Mutational analysis of an antibody Fv against an acetyltransferase domain-containing protein

The site on this acetyltransferase domain-containing protein posed a mixed chemical problem. Aliphatic and aromatic side chains on its helices and strands lay among charged groups, so a binder had to cover nonpolar surface while accommodating both acids and bases. All structures were computed, and every statement about binding is a prediction from the modeled interface, not a measurement.

Target sequence: MKIIDASLVEIIDRCRELIDSAMSEAGLPNRRAVPDRSIYRILSEGTDSFGLIVEDQGKPIGFASVFVFTHQHSGETFAQNDAIYLAPEYRNTSIGGRLAVLAERKAIEAGAKFFLWDVPEDSPLAKALKKRVQGRKHLLFFKEL

Starting Fv: VH: QVQLVQSGAEVKKPGSSVKVSCKASGGISDVDIFSWVRQAPGQGLEWMGWIMLRNGKTNYAQKFQGRVIITADESSNTAYMELNSLKSEDTAVYYCAKKSITLILYGGRVVIVESYIWGQGTMVTVSS VL: DIVLTQTPLSLPVSLGDQASISCRSSQSLQDDYGINYLHWYLQKPGQSPKLLIYKASNRYSGVPDRFSGSGSGTDFTLKISRVEAEDLGVYFCSQTIEYLEETFGAGTKLELK

Predicted complex (target, then binder):
Amino acid sequence: MKIIDASLVEIIDRCRELIDSAMSEAGLPNRRAVPDRSIYRILSEGTDSFGLIVEDQGKPIGFASVFVFTHQHSGETFAQNDAIYLAPEYRNTSIGGRLAVLAERKAIEAGAKFFLWDVPEDSPLAKALKKRVQGRKHLLFFKEL
Amino acid sequence: QVQLVQSGAEVKKPGSSVKVSCKASGGISDVDIFSWVRQAPGQGLEWMGWIMLRNGKTNYAQKFQGRVIITADESSNTAYMELNSLKSEDTAVYYCAKKSITLILYGGRVVIVESYIWGQGTMVTVSS
Amino acid sequence: DIVLTQTPLSLPVSLGDQASISCRSSQSLQDDYGINYLHWYLQKPGQSPKLLIYKASNRYSGVPDRFSGSGSGTDFTLKISRVEAEDLGVYFCSQTIEYLEETFGAGTKLELK
């Protein structure tokens, strides 16, 4: 298994089944926003984002898309995952932790001082992050009105 | 509020060139794209091409390939459209439009904010 | 090349009428995720075009809710529930399915009877 650099639009094009699975697994009662390929293609032309694809013998089995931005109040540079997903059959491996480490390294190279991880609480990636990073946790609740 | 201000009207002779400027007020976004669209008198809108401000990447409509040059100056937040070998058929109002994408942190999550604005137009008249 | 065909080319109305404008595309404007890259503009006399609706059904900032867009694939409609004097002008559809390249319909003139 290996992790390669990819643009956000490459993730949209190559990881379609994984994206569909991620959206299904998220389980929101209403619809989630679907990926806007045109926006991700535009963002792929800049330096305010990067992507990673996890491959097993050339087949995508996971991905991460990350934004790098300047916080409007502090002026400091942050990174946050736009999306991160690993196919269920690979979640008991070390690849999730390796993906998180590489995403943080690339965020540092892009000038980020902080990384804001947004992952489901019960996900294997959340477990890998707890083992690897010391940080504050915040809860995000979705409530349909 | 961001505004696009274009250079003034021009009268040109056939065979000459014109260069229209488009200056955006306000700051530079994470992505800024300037597009050029023209409208001949009494006619519809015709896309000419675009440029990304920060990296200079361009794309031109096939009809104008070889005659149009779109450039940008990031330091002044300004795009330029130059149309060469002018013909009477090039008499039109030339508009610039700007698409911007900004990444902001809202409620602990990144939000993508888009905007799309048009300049006032520049009349270019080509007559002998 | 993608061709957008608007109907009607001229739409006479009385103030307060409902108006409906059609745009048909020679090719689908819908991507693999179901997003339709079809947009609507209003150009008032002597003014630049103003974006009304983007991606088939989304109202741009500041656009009144009497404007609505619908449709998918090749067939799209702009509706105005109650025409006001400020709504008169030429309406254009446009498309951006091939990234940032944009083509425009010929326009529909909304005018008083």
């Amino acid at each position: 298994m290996k992790i390669i650099d990819a643009s956000l639009v490459e993730i949209i094009d190559r990881c379609r089944e994984l994206i569909d699975s991620a959206m299904s697994e998220a389980g929101l009662p209403n619809r989630r926003a679907v990926p806007d390929r045109s926006i991700y293609r535009i963002l792929s032309e800049g330096t305010d984002s990067f992507g990673l694809i996890v491959e097993d013998q050339g087949k995508p089995i996971g991905f991460a898309s990350v934004f790098v931005f300047t916080h409007q109040h502090s002026g400091e540079t942050f990174a946050q995952n736009d999306a991160i997903y690993l196919a269920p059959e690979y979640r008991n491996t070390s690849i999730g932790g390796r993906l998180a480490v590489l995403a943080e390294r690339k965020a540092i190279e892009a000038g980020a001082k902080f990384f804001l991880w947004d992952v489901p609480e019960d996900s294997p990636l959340a477990k890998a992050l707890k083992k690897r990073v010391q940080g504050r946790k915040h809860l995000l609740f979705f409530k349909e009105l | 509020q961001v505004q696009l201000v274009q250079s003034g009207a021009e009268v040109k002779k056939p065979g000459s060139s014109v260069k229209v400027s488009c200056k955006a007020s306000g700051g530079i976004s994470d992505v800024d794209i300037f597009s050029w669209v023209r409208q001949a008198p009494g006619q519809g809108l015709e896309w000419m091409g675009w440029i990304m401000l920060r990296n200079g990447k361009t794309n031109y409509a096939q009809k104008f390939q070889g005659r149009v040059i779109i450039t940008a100056d990031e330091s002044s937040n300004t795009a330029y459209m130059e149309l060469n070998s002018l013909k009477s058929e090039d008499t039109a109002v030339y508009y610039c439009a700007k698409k911007s994408i900004t990444l902001i942190l809202y409620g602990g999550r990144v939000v993508i904010v888009e905007s799309y604005i048009w300049g006032q137009g520049t009349m270019v008249t080509v007559s002998s | 090349d993608i061709v957008l065909t608007q109907t009607p080319l001229s739409l006479p109305v009385s103030l307060g009428d409902q108006a409906s404008i059609s745009c048909r595309s020679s090719q689908s404007l819908q991507d693999d995720y179901g997003i339709n890259y079809l947009h609507w503009y209003l150009q008032k006399p002597g003014q630049s075009p103003k974006l009304l609706i983007y991606k088939a059904s989304n109202r741009y900032s500041g656009v009144p809710d009497r404007f609505s867009g619908s449709g998918s694939g090749t067939d799209f409609t702009l509706k105005i529930s109650r025409v006001e004097a400020e709504d008169l002008g030429v309406y254009f559809c446009s498309q951006t399915i091939e990234y940032l390249e944009e083509t425009f319909g010929a326009g529909t003139k909304l005018e008083l009877k």

Numbering is sequential along each chain. Binder residues are marked VH or VL, and unmarked residues belong to the target. Each design was made from and compared with the parent, meaning the best design up to that point.

In the starting model, the long CDR-H3 loop lay across Ile39, Ile42, Phe67 and Phe69 and reached Asp118. CDR-H2 met Glu45, while VL contacted Arg16, the Val34–Asp36 loop, Arg41 and Ile42.

(1) The design with leucine in place of VH Ile101 and glutamine in place of VL Tyr33 was classified as strongly reducing predicted affinity. In the parent, VH Ile101 rested on Ile39 and Ile42, and VL Tyr33 covered Ile12, Val34 and Pro35. Glutamine offers such a patch less nonpolar surface, but the mutant could not be placed reliably, leaving the cause unresolved.

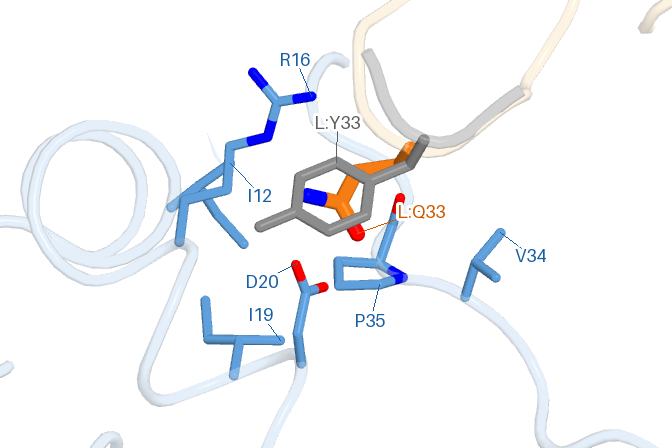
Glutamine in place of VL Tyr33, overlaid on the parent pose near Ile12, Val34 and Pro35, with the old side chain gray, the new one orange and target residues blue. These views use one predicted model apiece and draw its polar contacts as dashes; the text follows the consensus of the predictions, so the two can differ.

(2) With glutamate in place of VH Ile104, glutamine in place of VH Leu105 and glycine in place of VH Arg109, the binder likely ranked below the parent. VH Gln105 still met Phe69 and His71 but lost the leucine's contact with Leu116 and backbone hydrogen bond to Gln72. Glycine removed the salt bridge to Asp118 and the packing on Leu140, and the VH Val110 backbone no longer bonded to Gln80. VH residue 104 was peripheral in both models, so the other losses seemed the likelier cause.

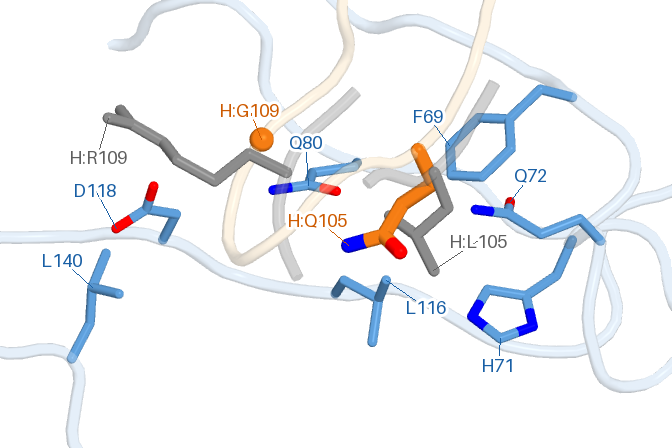
Glutamine in place of VH Leu105 and glycine in place of VH Arg109, with Phe69, His71, Leu116 and Asp118.

(3) The binder was changed by serine in place of VH Leu103, valine in place of VH Leu105 and tyrosine in place of VL Asp32, and a severe impairment of binding was predicted. The leucines had together covered Phe67, Phe69, His71 and Leu116, and VL Asp32 had paired with Arg16. Shorter side chains and a missing charge could each have mattered, but no dependable pose emerged to distinguish them.

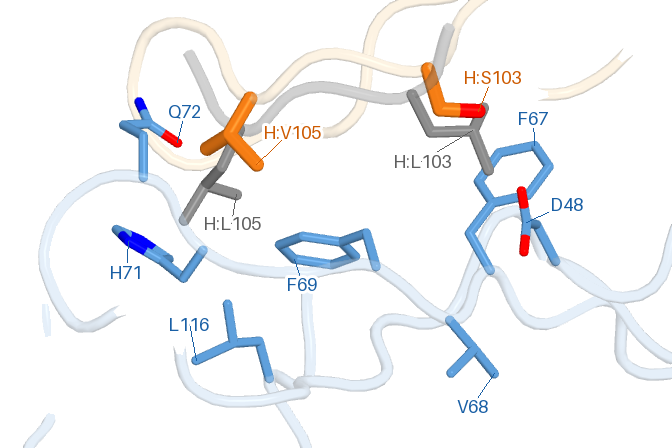
Serine in place of VH Leu103 and valine in place of VH Leu105, with Phe67, Phe69, His71 and Leu116.

(4) Our model estimated that asparagine in place of VH Leu103 and phenylalanine in place of VL Tyr99 diminished binding. VH Asn103 kept contact with Phe69 but not Phe67, whereas VL Phe99 retained the packing on Arg41 and Ile42 and added Glu45. A polar amide plausibly suited the aromatic surface poorly, although removal of the tyrosine hydroxyl may also have contributed.

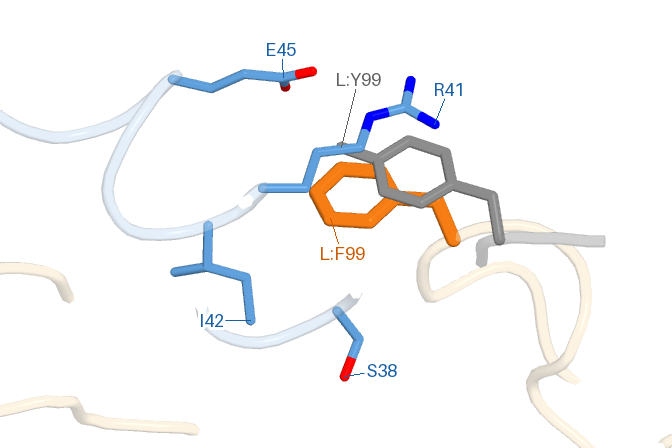
Phenylalanine in place of VL Tyr99, with Arg41, Ile42 and Glu45.

(5) With histidine in place of both VH Leu105 and VL Asp32, predicted binding deteriorated. VH His105 preserved the leucine's contacts and added hydrogen bonds to His71 and Gln80. VL His32 still lay against Arg16 but formed no salt bridge. The new bonds may not have repaid the lost ion pair or the cost of desolvating a polar ring.

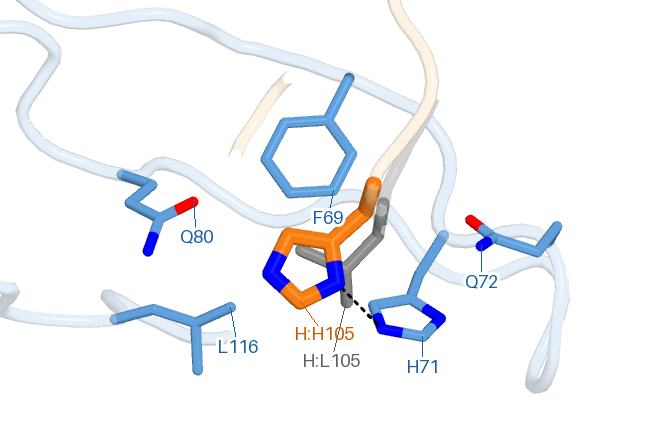
Histidine in place of VH Leu105, with Phe69, His71, Gln80 and Leu116.

(6) For glutamate in place of VH Arg109 and tyrosine in place of VL Ile35, computed affinity worsened sharply. VH Arg109 had paired with Asp118, and VL Ile35 had rested on Val34 and Asp36. Charge reversal beside Asp118 would be expected to cause repulsion, but the pose was too uncertain to confirm this.

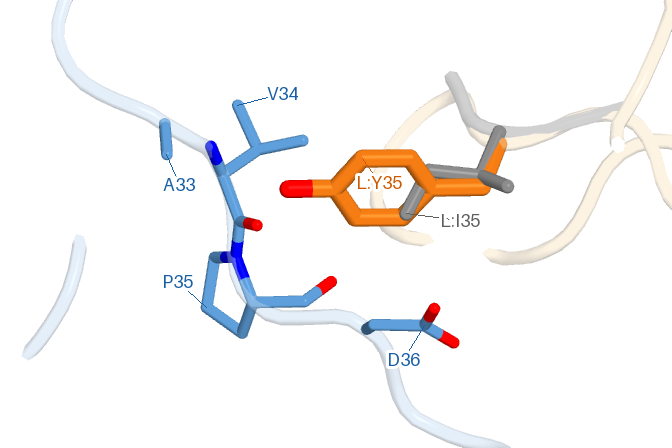
Tyrosine in place of VL Ile35, overlaid on the parent pose near Val34, Pro35 and Asp36.

(7) The design with proline in place of VH Asp30 and methionine in place of VL Tyr37 was classified as greatly reducing predicted affinity. VH Asp30 had sat near the like-charged Asp48, while VL Tyr37 had hydrogen-bonded to Asp36 and touched Ser38. Proline can distort a loop, and methionine lacks the hydroxyl, but without a credible pose the result remained unexplained.

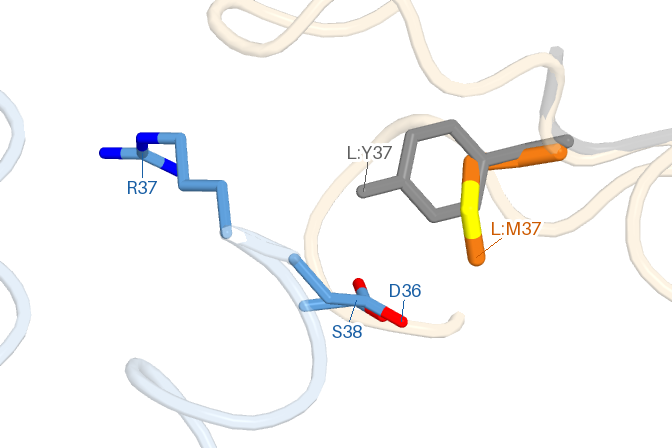
Methionine in place of VL Tyr37, overlaid on the parent pose near Asp36 and Ser38.

(8) With arginine in place of VH Leu105 and glycine in place of VH Arg109, the binder likely ranked far below the parent. VH Arg105 reached Phe69 and Leu116 but lost His71 and the backbone bond to Gln72, and it did not replace the missing salt bridge to Asp118. As in design 2, the bond from VH Val110 to Gln80 disappeared, suggesting that this end of CDR-H3 had loosened.

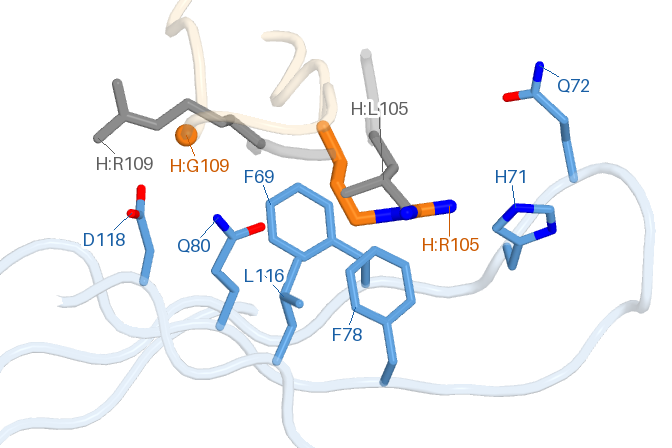
Arginine in place of VH Leu105 and glycine in place of VH Arg109, with Phe69, His71, Gln80 and Asp118.

(9) Introducing glutamine in place of VH Val31 and leucine in place of VL Lys55 led to a large predicted impairment. VH Gln31 exchanged packing on Ile42 for a hydrogen bond to Asp48. VL Leu55 touched Asp36 but could not reproduce the lysine's salt bridge. Both losses plausibly outweighed new CDR-H2 contacts with Glu45 and Gly46.

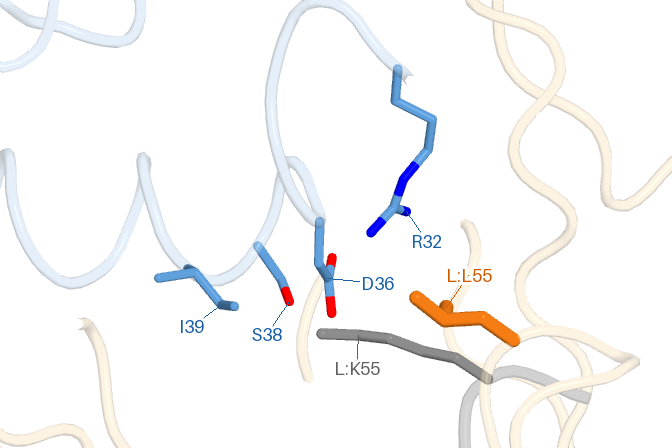
Leucine in place of VL Lys55, with Asp36, Ser38 and Ile39.

(10) Our model estimated that glutamate in place of VH Ile104 and tyrosine in place of VL Ile35 boosted binding. VL Tyr35 kept the contacts with Val34 and Asp36, extended onto Pro35 and hydrogen-bonded to the Val34 backbone. VH Glu104, like the isoleucine, only grazed Gln72. Elsewhere, VH Ile101 reached Leu43, and VH Glu114 was no longer close to the like-charged Asp36. The tyrosine offered the more direct explanation, though it was not tested alone, and its presence here pointed to the charge reversal as the liability in design 6. This design became the parent.

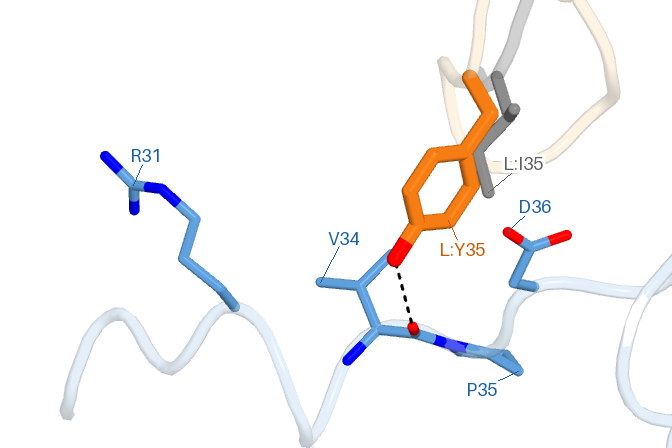
Tyrosine in place of VL Ile35, with Val34, Pro35 and Asp36.

(11) With valine in place of VH Ile101 and glutamate in place of VH Tyr106, predicted binding held steady. Valine, also branched and nonpolar, preserved the packing on Ile42 and Leu43, and VH Ile112 gained contact with Leu43. Neither side chain at VH position 106 engaged the target consistently. The parent was retained.

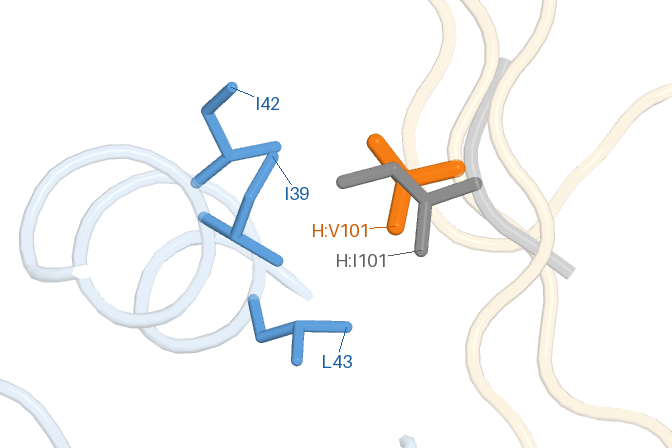
Valine in place of VH Ile101, with Ile39, Ile42 and Leu43.

(12) For tryptophan in place of VH Val111 and histidine in place of VL Tyr37, computed affinity was maintained. VH position 111 made no stable contact before or after. VL His37 only brushed Asp36 and Ser38, so the tyrosine's hydrogen bond to Asp36 appeared dispensable in this background. Neither mutation was kept.

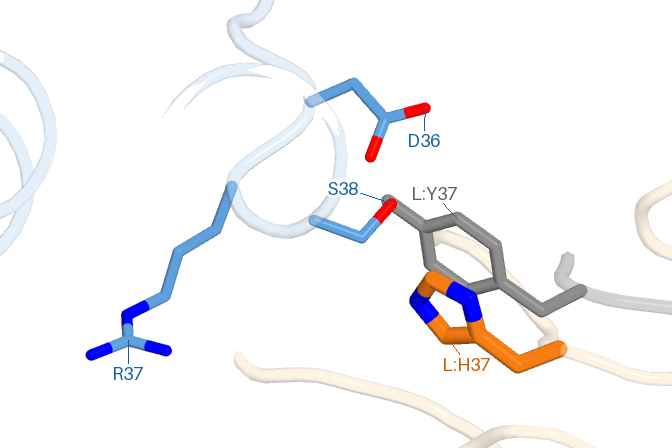
Histidine in place of VL Tyr37, with Asp36 and Ser38.

(13) The design with glutamate in place of VL Asp32, alanine in place of VL Tyr33 and asparagine in place of VL Tyr37 was classified as markedly reducing predicted affinity. VL Glu32 lost the backbone hydrogen bond to Arg16 seen in this parent, and VL Asn37 disengaged from Asp36 and Ser38. Where VL Tyr33 had spanned Ile12, Arg16, Val34 and Pro35, alanine reached only Val34. VL Tyr35 also left Pro35, consistent with a general weakening of CDR-L1 packing.

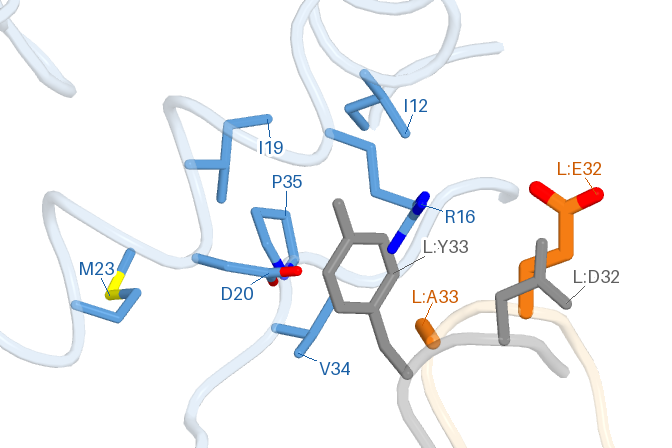
Glutamate in place of VL Asp32 and alanine in place of VL Tyr33, with Ile12, Arg16, Val34 and Pro35.

(14) With aspartate in place of VL Tyr33 and lysine in place of VL Tyr99, the binder likely ranked far beneath the parent. VL Asp33 formed a salt bridge with Arg16 but gave up the ring's packing. VL Lys99 lost Ile42 and scarcely met the like-charged Arg41. The new ion pair apparently could not compensate for the lost aromatic surfaces.

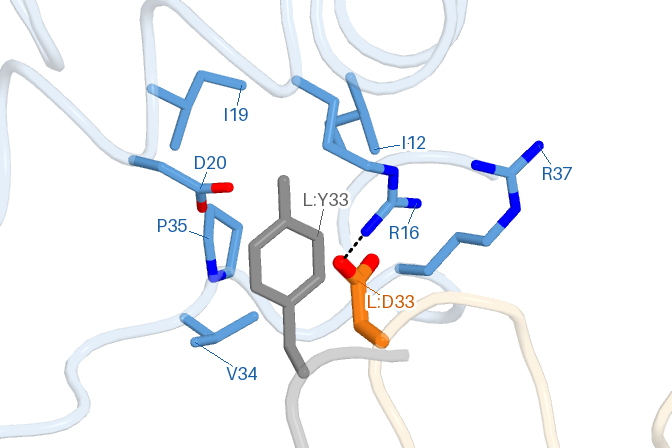
Aspartate in place of VL Tyr33, with Ile12, Arg16, Val34 and Pro35.

(15) The binder was changed by lysine in place of VH Arg54, tyrosine in place of VH Lys99 and glutamate in place of VH Tyr106, and enhanced binding was predicted. VH Tyr99 lay against Ile42 as the lysine had, while VH positions 54 and 106 still lacked persistent contacts. Hydrogen bonds appeared from VH Asn55 to the Glu45 backbone and from VL Tyr99 to Glu45. An uncharged ring may have suited Ile42 better, but the individual contributions were not separated. All three mutations were carried forward.

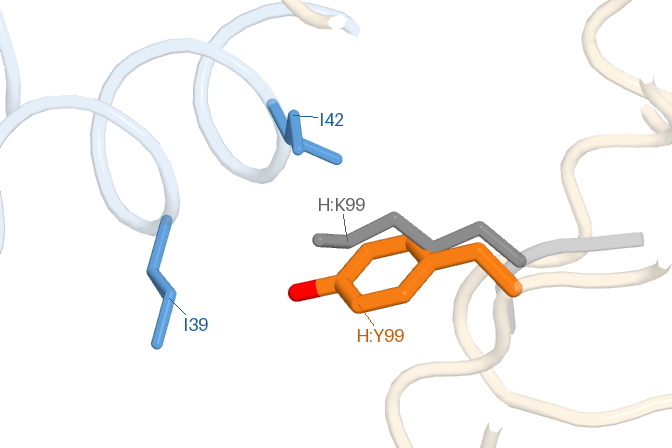
Tyrosine in place of VH Lys99, with Ile39 and Ile42.

(16) Our model estimated that leucine in place of VH Lys54 and valine in place of VL Tyr99 weakened binding. VH position 54 remained disengaged. VL Val99 still touched Arg41 and Ile42 but could not hydrogen-bond to Glu45, and neighboring VL Leu100 lost Ile42. These losses probably accounted for the decline.

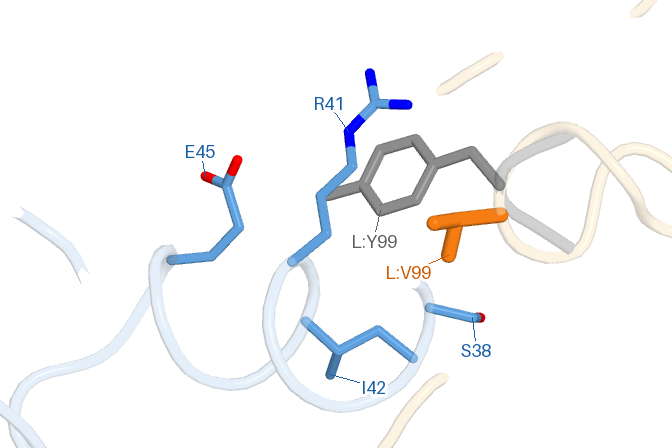
Valine in place of VL Tyr99, with Arg41, Ile42 and Glu45.

(17) With alanine in place of VH Ser29 and histidine in place of VL Tyr99, predicted binding improved. VL His99 kept the packing on Arg41 and Ile42 and the hydrogen bond to Glu45, and it also packed against Glu45. VH position 29 made no lasting contact in either form. The compact, hydrogen-bonding ring may have fitted more closely, although an indirect effect of the alanine was not excluded. Both mutations were kept.

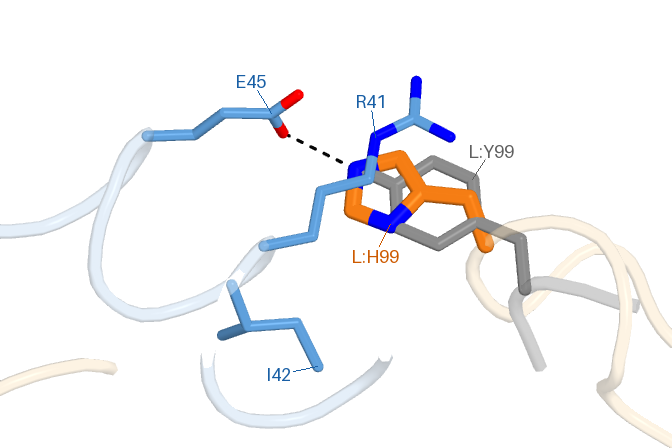
Histidine in place of VL Tyr99, with Arg41, Ile42 and Glu45.

Design 17 was the best overall, with a confidently modeled interface and far better predicted binding than the starting Fv. It had acquired VH Ala29, Lys54, Tyr99, Glu104 and Glu106, together with VL Tyr35 and His99.

Final Fv: VH: QVQLVQSGAEVKKPGSSVKVSCKASGGIADVDIFSWVRQAPGQGLEWMGWIMLKNGKTNYAQKFQGRVIITADESSNTAYMELNSLKSEDTAVYYCAKYSITLELEGGRVVIVESYIWGQGTMVTVSS VL: DIVLTQTPLSLPVSLGDQASISCRSSQSLQDDYGYNYLHWYLQKPGQSPKLLIYKASNRYSGVPDRFSGSGSGTDFTLKISRVEAEDLGVYFCSQTIEHLEETFGAGTKLELK

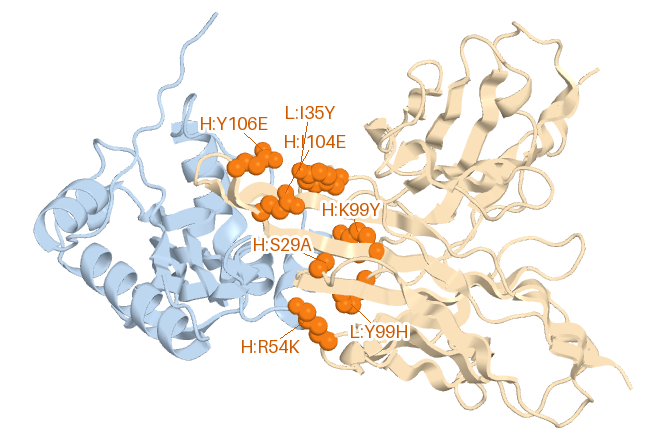
The final complex, with the target pale blue, the binder pale orange and side chains differing from the start shown as orange spheres.

Because mutations were always made in combination, preferences at single positions remained inferences. The predictions favored a nonpolar CDR-H3 core, with leucines at VH 103 and 105 over the Phe67, Phe69 and Leu116 surface, and isoleucine or valine at VH 101 against Ile42 and Leu43. VH Val110 and Ile112, never varied, completed this core. The best-ranked design also placed rings at VH 99 against Ile42, at VL 33 over Ile12, Val34 and Pro35, and at VL 35 along the Val34–Asp36 loop. At VL 99, the predictions favored a ring able to hydrogen-bond to Glu45.

Around these nonpolar contacts, the predictions favored keeping VH Arg109 opposite Asp118, VL Lys55 opposite Asp36 and VL Asp32 beside Arg16, while VH Lys57 paired with Glu45 in the final model. VH positions 104, 106 and 111 appeared permissive. The changes to avoid, by the same predictions, were removing or reversing those paired charges and replacing the CDR-H3 leucines or VL Tyr33 with small or polar residues, even where a new hydrogen bond or salt bridge resulted.